The target is a lipocalin-like domain-containing protein from Flaviaesturariibacter, possibly just one domain of it. The binder, a 67-residue minibinder, lays helices 1 and 3 against a site made mostly of β-strands, with adjoining loops.

Target sequence: MRHSFLYRTTLLALLMGLGFSCKKSDATEGPVNVGGYLESGNWRVSSFRDSGQDETAHFSGYTFTFAANGAVVATNTVTTATGYWGSGIDDGVSKVHLFFQTPPDFQDLNDDWDVRNASVTRIELADSSGGGSGVDVLVLERD

Starting binder: QRPRARINFKGLPPGLAAMAAAMKQLREGANKNEELSFDEAEAEEKLSPKNFKLFRKIFRLVVQQQQ

The two are predicted to dock like this:
Amino acid sequence: MRHSFLYRTTLLALLMGLGFSCKKSDATEGPVNVGGYLESGNWRVSSFRDSGQDETAHFSGYTFTFAANGAVVATNTVTTATGYWGSGIDDGVSKVHLFFQTPPDFQDLNDDWDVRNASVTRIELADSSGGGSGVDVLVLERD
Amino acid sequence: QRPRARINFKGLPPGLAAMAAAMKQLREGANKNEELSFDEAEAEEKLSPKNFKLFRKIFRLVVQQQQ
Repeated sequence: MRHSFLYRTTLLALLMGLGFSCKKSDATEGPVNVGGYLESGNWRVSSFRDSGQDETAHFSGYTFTFAANGAVVATNTVTTATGYWGSGIDDGVSKVHLFFQTPPDFQDLNDDWDVRNASVTRIELADSSGGGSGVDVLVLERD
Repeated sequence: QRPRARINFKGLPPGLAAMAAAMKQLREGANKNEELSFDEAEAEEKLSPKNFKLFRKIFRLVVQQQQ
């Protein structure tokens, strides 16, 4: 019996569960689906620019929770907004889709967002798909 | 085709109630092997073109994640 073999075998057995890490594929082929990051915590809007206007203050005090079932809930001390979200890779582009109906200010978040940067603490979304001259930006930061 | 779920939730327009019902069915693991759908004609009537495309895309993504 080899002691080094037992070390290697034990480590290998531990790594078998990690071998099915759902994000290993992102290391091989381009953009990352950020759904797992969003689901892992609570988020706030740290910056929102829409049509050349800074609208960040509309979302002050709201904490966003993204559920795996496609529900997103934002709440502050007074109001709760409920919407829908999805994430995926669309023609090689990592995307986040948001849809709210109420309250009215939340409809400004409704977009087909491109993921510009993403980490477990910060997700930067951008939309430059229009014929307009500006880029809309939505930054989410984990609480 | 597939049956449409038409559930009216209080405080939501009919097209949006169908959206909520479809998402509720997804949360509950979908009843049986029934194919999930929503009333696309009603949703398209009640929503702006942008919002309709967003909801439809989200619905399809959530359905894919359940498979």

All structures and binding outcomes here are computational estimates, and none has been measured.

## Trial 1

Ala20His + Phe55Tyr alters two binder residues: Ala20 in helix 1 grazes target Tyr84, and Phe55 in helix 3 rests on target Phe99. The predicted outcome is weaker binding, so the starting design stays. No reliable pose emerges, though both changes add bulk and polarity near aromatic rings, which may fit poorly.

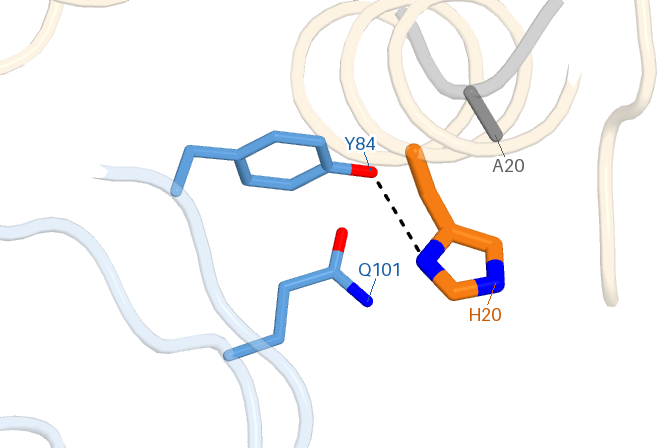
Ala20His near target Tyr84 and Gln101, with the old side chain gray, the new one orange and target residues blue. Throughout, dashed lines are the polar contacts of just the one model drawn; the text counts only contacts that most of the models share.

## Trial 2

In Ala20Pro + Ile58Leu, Ala20 again skims target Tyr84, while Ile58 of helix 3 packs against Tyr84, Trp85, His97, Leu98 and Phe99. Carrying these, the binder is predicted to bind far worse. Its placement is uncertain; proline could distort helix 1, or leucine's different branching could spoil the packing.

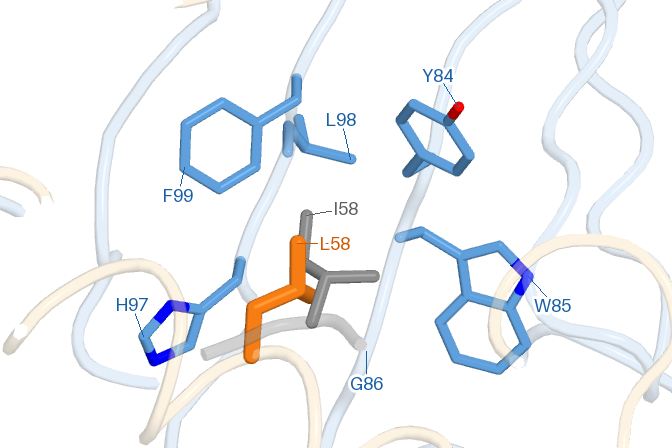
Ile58Leu among target Tyr84, Trp85, His97 and Phe99.

## Trial 3

Phe55Gly + Leu61Met replaces two helix 3 residues, Phe55 on target Phe99 and Leu61 on Gly86, Ser87 and His97. With these in place, modelled binding is much weaker, and no convincing complex forms. Glycine removes an aromatic contact and may loosen the helix, though the changes cannot be separated here.

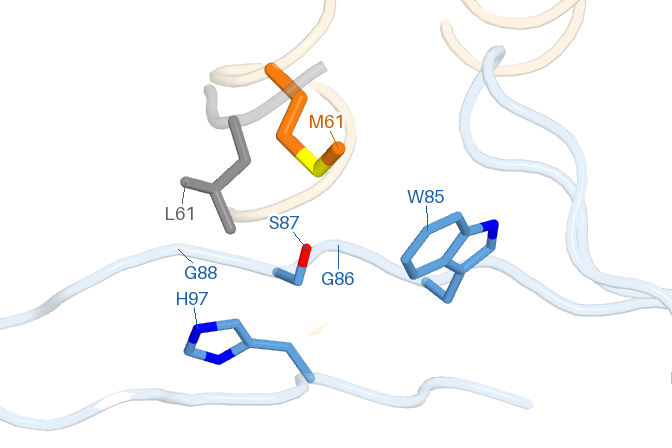
Leu61Met beside target Gly86, Ser87 and His97.

## Trial 4

Met19Leu + Ala20Leu changes neighbors in helix 1, where Met19 lies against target Tyr84 and Phe99 and Ala20 brushes Tyr84. This makes the binder's predicted binding far worse. There is no dependable pose, but two branched side chains may crowd the rings.

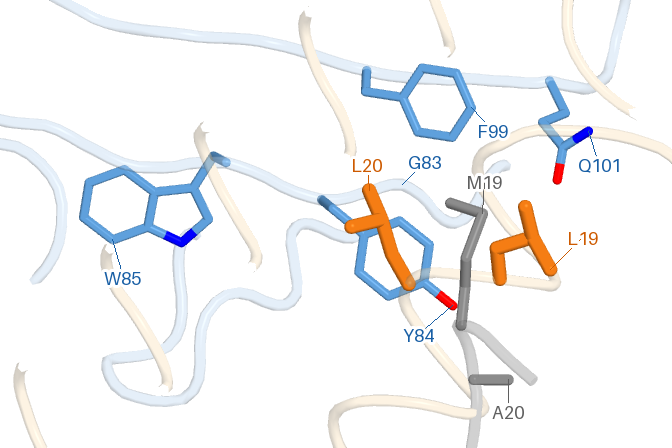
Met19Leu and Ala20Leu near target Tyr84, Phe99 and Gln101.

## Trial 5

Leu16Gly + Leu61Met involves helix 1's Leu16, against target Gln101, and Leu61, on Gly86, Ser87 and His97. Applied to the starting design, the pair strongly favors predicted binding and becomes the best design so far.

The binder adopts a different pose. Gly16 only skims target Phe99 and Gln101, while Met61 lies across Ser87, Gly88, Lys95 and His97. Less bulk may let helix 1 settle while flexible methionine follows the strand surface, but neither change is isolated.

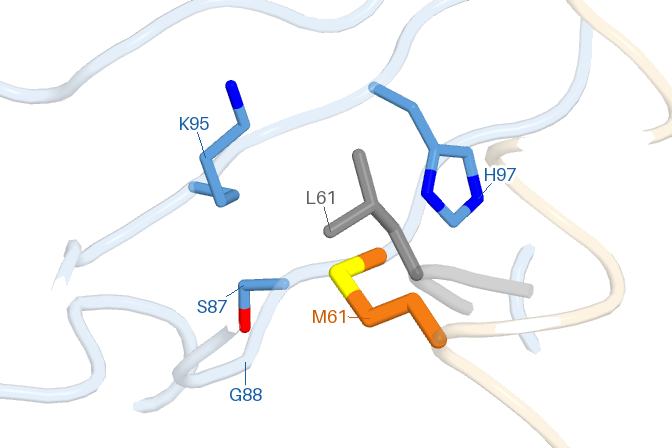
Leu61Met with target Ser87, Gly88, Lys95 and His97.

## Trial 6

In Ala17Leu + Met61Gln, Ala17 of helix 1 is marginally in contact with target Gln101, and Met61 covers Ser87, Gly88, Lys95 and His97. The computed outcome is no real change in binding, and the pair is not kept. Leu17 stays peripheral. Gln61 packs against target Lys95 and hydrogen-bonds to His97 and Asp112, perhaps making up for lost packing.

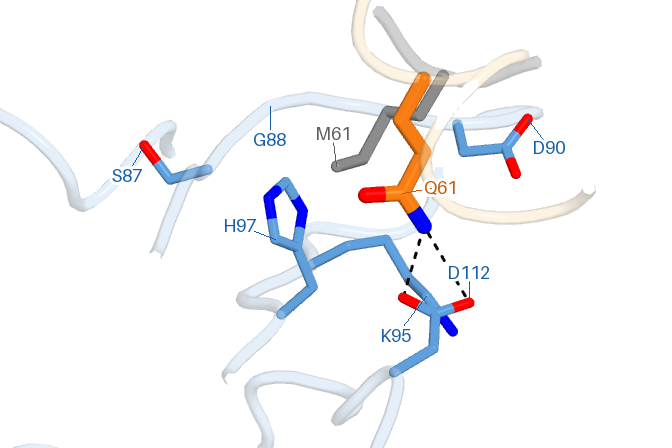
Met61Gln near target Lys95, His97 and Asp112.

## Trial 7

Met23Ala + Gln65Leu swaps Met23, which sits on target Tyr84 and Phe99, and Gln65 in helix 3, which hydrogen-bonds to the Ser87 backbone. This binder is expected to bind far worse than the best design so far. No trustworthy pose remains. Alanine covers little aromatic surface and leucine's side chain cannot hydrogen-bond, so either could be responsible.

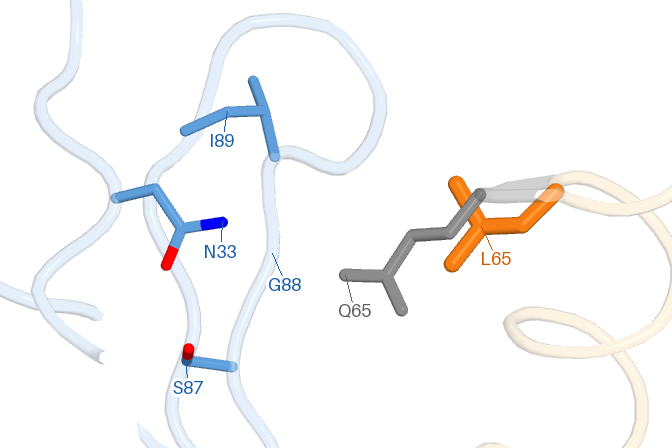
Gln65Leu beside target Asn33 and Ser87.

## Trial 8

Leu54Phe + Ile58Val changes successive turns of helix 3: Leu54 packs against target Asn110, Asp111 and Asp112, and Ile58 now against His97. With both in place, predicted binding drops sharply, leaving the pose unresolved. Phenylalanine may be too large for its niche, or valine may give up useful packing.

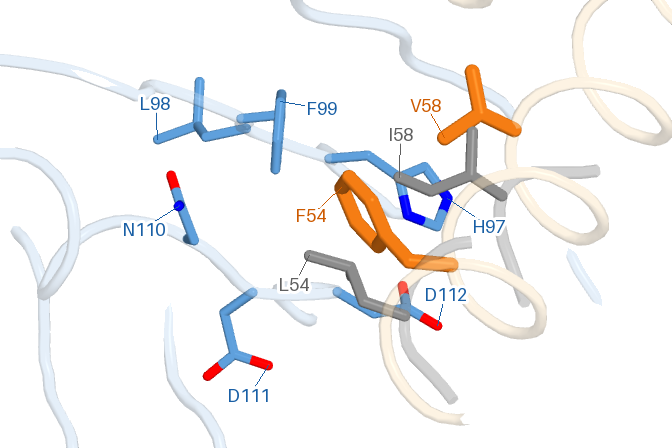
Leu54Phe and Ile58Val near target His97, Asn110, Asp111 and Asp112.

## Trial 9

Leu54Pro + Met61Ala takes Leu54 from target Asn110 through Asp112, and Met61 from Ser87, Gly88, Lys95 and His97. It makes modelled binding much worse, with no clear placement. Proline probably disrupts helix 3, and alanine has little of methionine's reach.

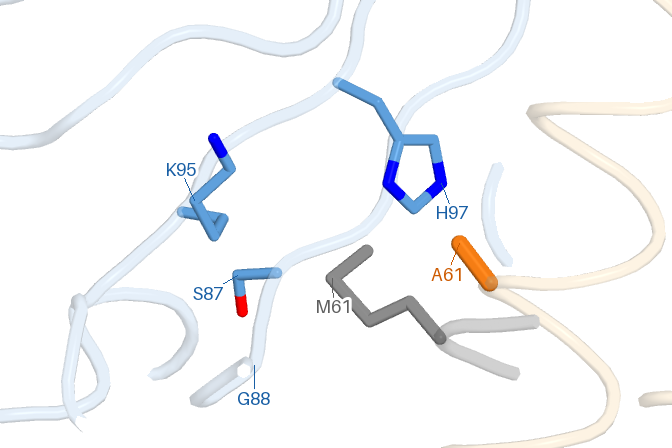
Met61Ala opposite target Ser87, Gly88, Lys95 and His97.

## Trial 10

Lys50Leu + Arg60Asn removes two positive charges from helix 3. Lys50 grazes target Gln107 and Asn110, and Arg60 forms a salt bridge with Asp90. The pair strongly disfavors predicted binding. The pose changes, putting Leu50 on target Gly88, Ile89, Asp90 and Lys95, while Asn60 finds no steady partner. Losing charge beside an acidic surface plausibly contributes.

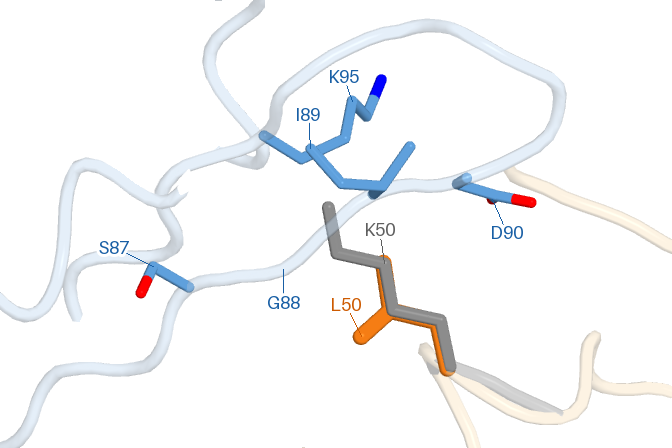
Lys50Leu with target Gly88, Ile89, Asp90 and Lys95.

## Trial 11

In Met19Phe + Lys50Leu, Met19 rests on target Phe99 and Lys50 lies at the fringe, by Gln107 and Asn110. The predicted outcome is a large loss of binding, without a credible pose. Lys50Leu is shared with the previous trial, so the lysine may matter more than its contacts suggest, though phenylalanine could also crowd helix 1.

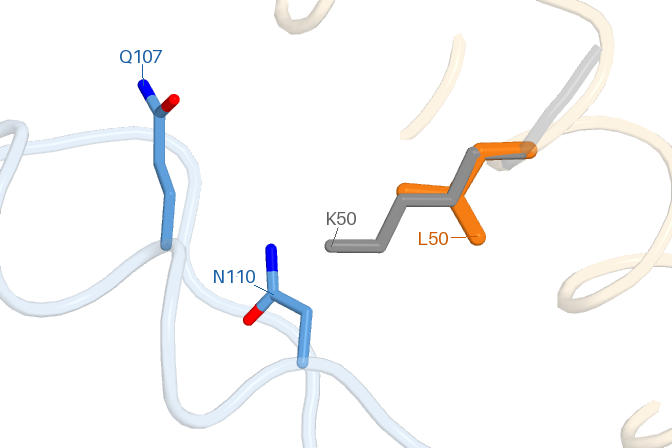
Lys50Leu near target Gln107 and Asn110.

## Trial 12

Ala17Leu + Gln65Ser changes Ala17, just touching target Gln101, and Gln65, bonded to the Ser87 backbone. Carrying these, the binder is computed to bind worse. Leu17 remains marginal, and Ser65 makes no lasting contact. Since Ala17Leu was part of a neutral pair earlier, the likelier cause is that serine is too short to reach the strand.

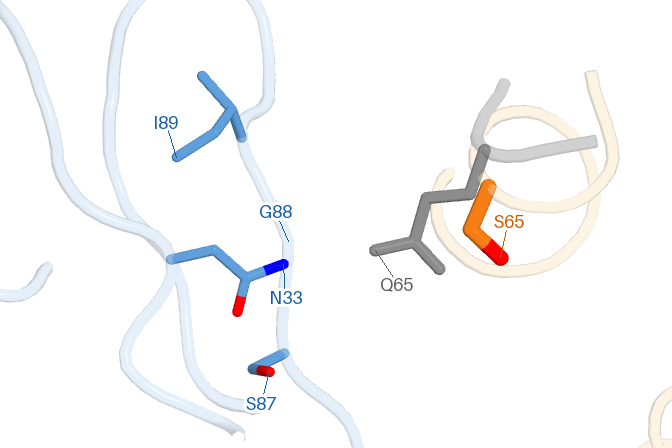
Gln65Ser beside target Ser87 and Gly88.

## Trial 13

Leu54Ile + Gln65Met alters the packing on target Asn110, Asp111 and Asp112 and the hydrogen bond to Ser87. With these changes, expected binding is far weaker, and the binder cannot be placed reliably. Isoleucine branches closer to the backbone and may fit badly, while methionine has glutamine's reach without its amide.

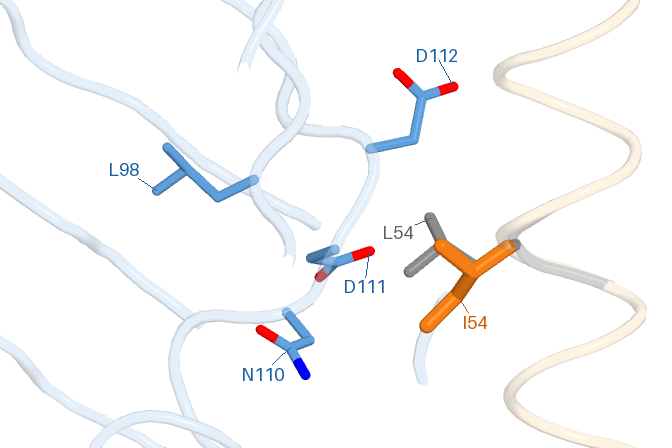
Leu54Ile beside target Asn110, Asp111 and Asp112.

## Trial 14

Gly16Ala + Ala20Glu enlarges two helix 1 residues. Both lightly touch target Phe99 and Gln101, and Ala20 also brushes Tyr84. This makes predicted binding worse. Both new side chains pack against Gln101, so added contact is not enough; the helix may need small residues here to sit close.

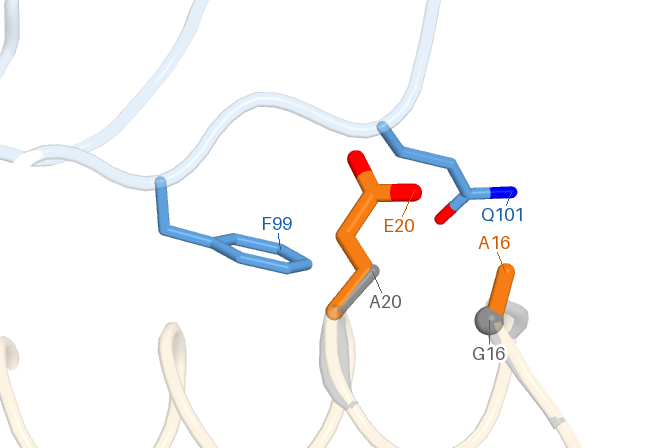
Gly16Ala and Ala20Glu near target Phe99 and Gln101.

## Trial 15

In Ile58Thr + Arg60Lys, Ile58 leans on target His97 and Arg60 pairs with Asp90. Applied to the best design so far, the changes favor predicted binding, and both are carried forward.

Thr58 hydrogen-bonds to target His97, and Lys60 preserves the salt bridge. Binder Lys57 gains a salt bridge to Asp112, while Met61 trades Lys95 for Gly86. Threonine is about valine's size but offers histidine a hydroxyl, which may help, though Lys60 could share the credit.

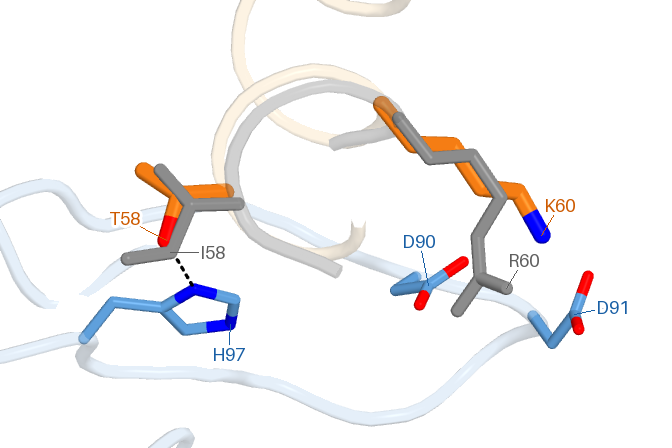
Ile58Thr and Arg60Lys with target Asp90 and His97.

## Trial 16

Asn31Ala + Met61Ile changes helix 1's Asn31, which packs against target Asn69 and hydrogen-bonds to its backbone, and Met61, on Gly86, Ser87, Gly88 and His97. The modelled outcome is a large loss of binding. Ala31 has no stable contact, and Ile61 meets Gly88, Asp90 and Lys95 instead. Both the lost hydrogen bond and isoleucine's stiffer, branched shape are plausible causes.

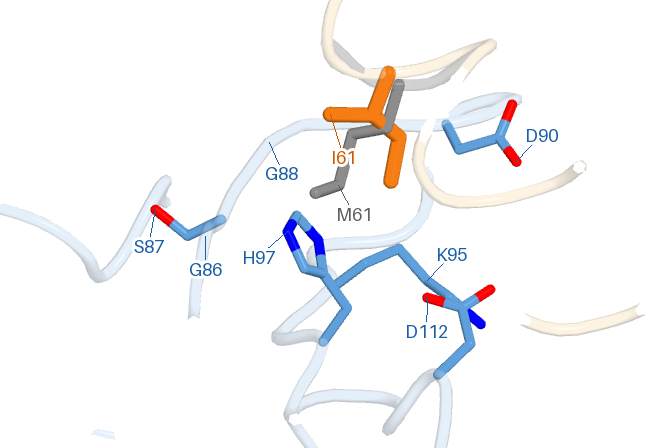
Met61Ile near target Gly88, Asp90, Lys95 and His97.

## Trial 17

Lys24Asp + Arg27Met replaces two basic residues in helix 1: Lys24 against target Tyr84, and Arg27 against Asn69, Gly70 and Tyr84. Carrying these, the binder is predicted to bind better and becomes the best design so far.

Asp24 still packs on Tyr84 and now hydrogen-bonds to it, while Met27 covers Gly70 and Tyr84. A carboxylate for the tyrosine's hydroxyl and an uncharged chain for its ring make chemical sense, although their contributions are not separated.

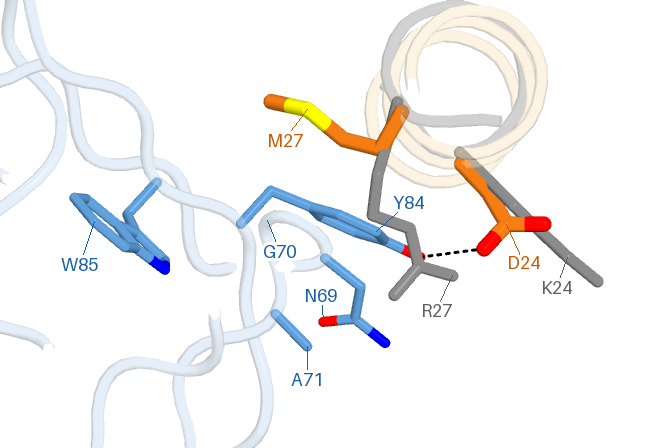
Lys24Asp and Arg27Met beside target Asn69, Gly70 and Tyr84.

## Trial 18

Met27Leu + Leu54Asn changes Met27, on target Gly70 and Tyr84, and Leu54, which now spans His97, Phe99, Asn110, Asp111 and Asp112. With these in place, predicted binding is far worse, and no firm pose is found. Leucine may lack methionine's reach, and asparagine sacrifices nonpolar packing.

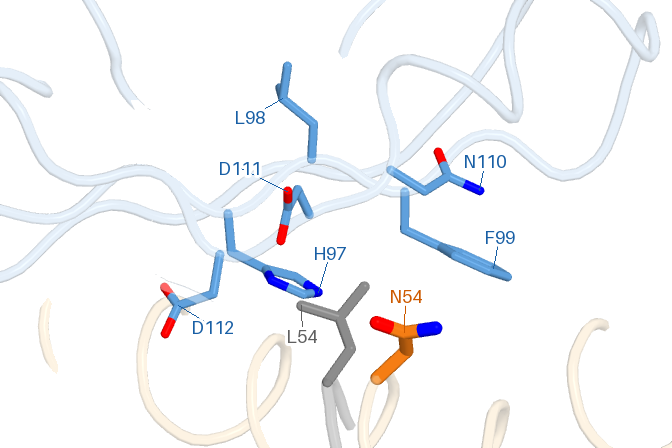
Leu54Asn among target His97, Phe99, Asn110 and Asp112.

## What the predictions favor

The best design overall comes from trial 17 and carries Leu16Gly + Lys24Asp + Arg27Met + Ile58Thr + Arg60Lys + Leu61Met. It is predicted to bind far better than the start, with a confidently modelled interface.

Final binder: QRPRARINFKGLPPGGAAMAAAMDQLMEGANKNEELSFDEAEAEEKLSPKNFKLFRKTFKMVVQQQQ

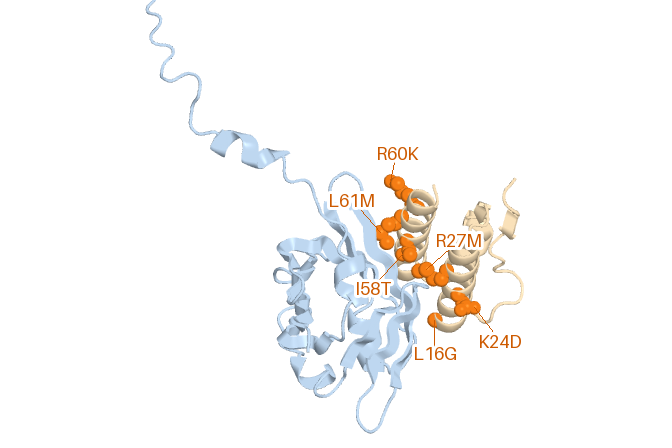
The final complex, with the target pale blue, the binder pale orange and side chains that differ from the start as orange spheres.

Every change came paired, so these preferences are inferences. On binder helix 1, the predictions favor methionines at 19, 23 and 27 over target Tyr84 and Phe99, with small residues at 16 and 20 near Gln101. Asp24 supplies a hydrogen bond to Tyr84, and Asn31 one to the Asn69 backbone.

On helix 3, they favor leucine at 54, a small hydroxyl residue at 58 for target His97, and positive charges at 57 and 60 for Asp112 and Asp90. Position 61 suits a long, flexible side chain, methionine or possibly glutamine, and 65 an amide that reaches the Ser87 backbone.

The things to avoid are proline within the helices, extra bulk at 16 and 20, replacing Leu54, leucine at 50, short or β-branched residues at 61, and giving up the hydrogen bonds to the target's backbone.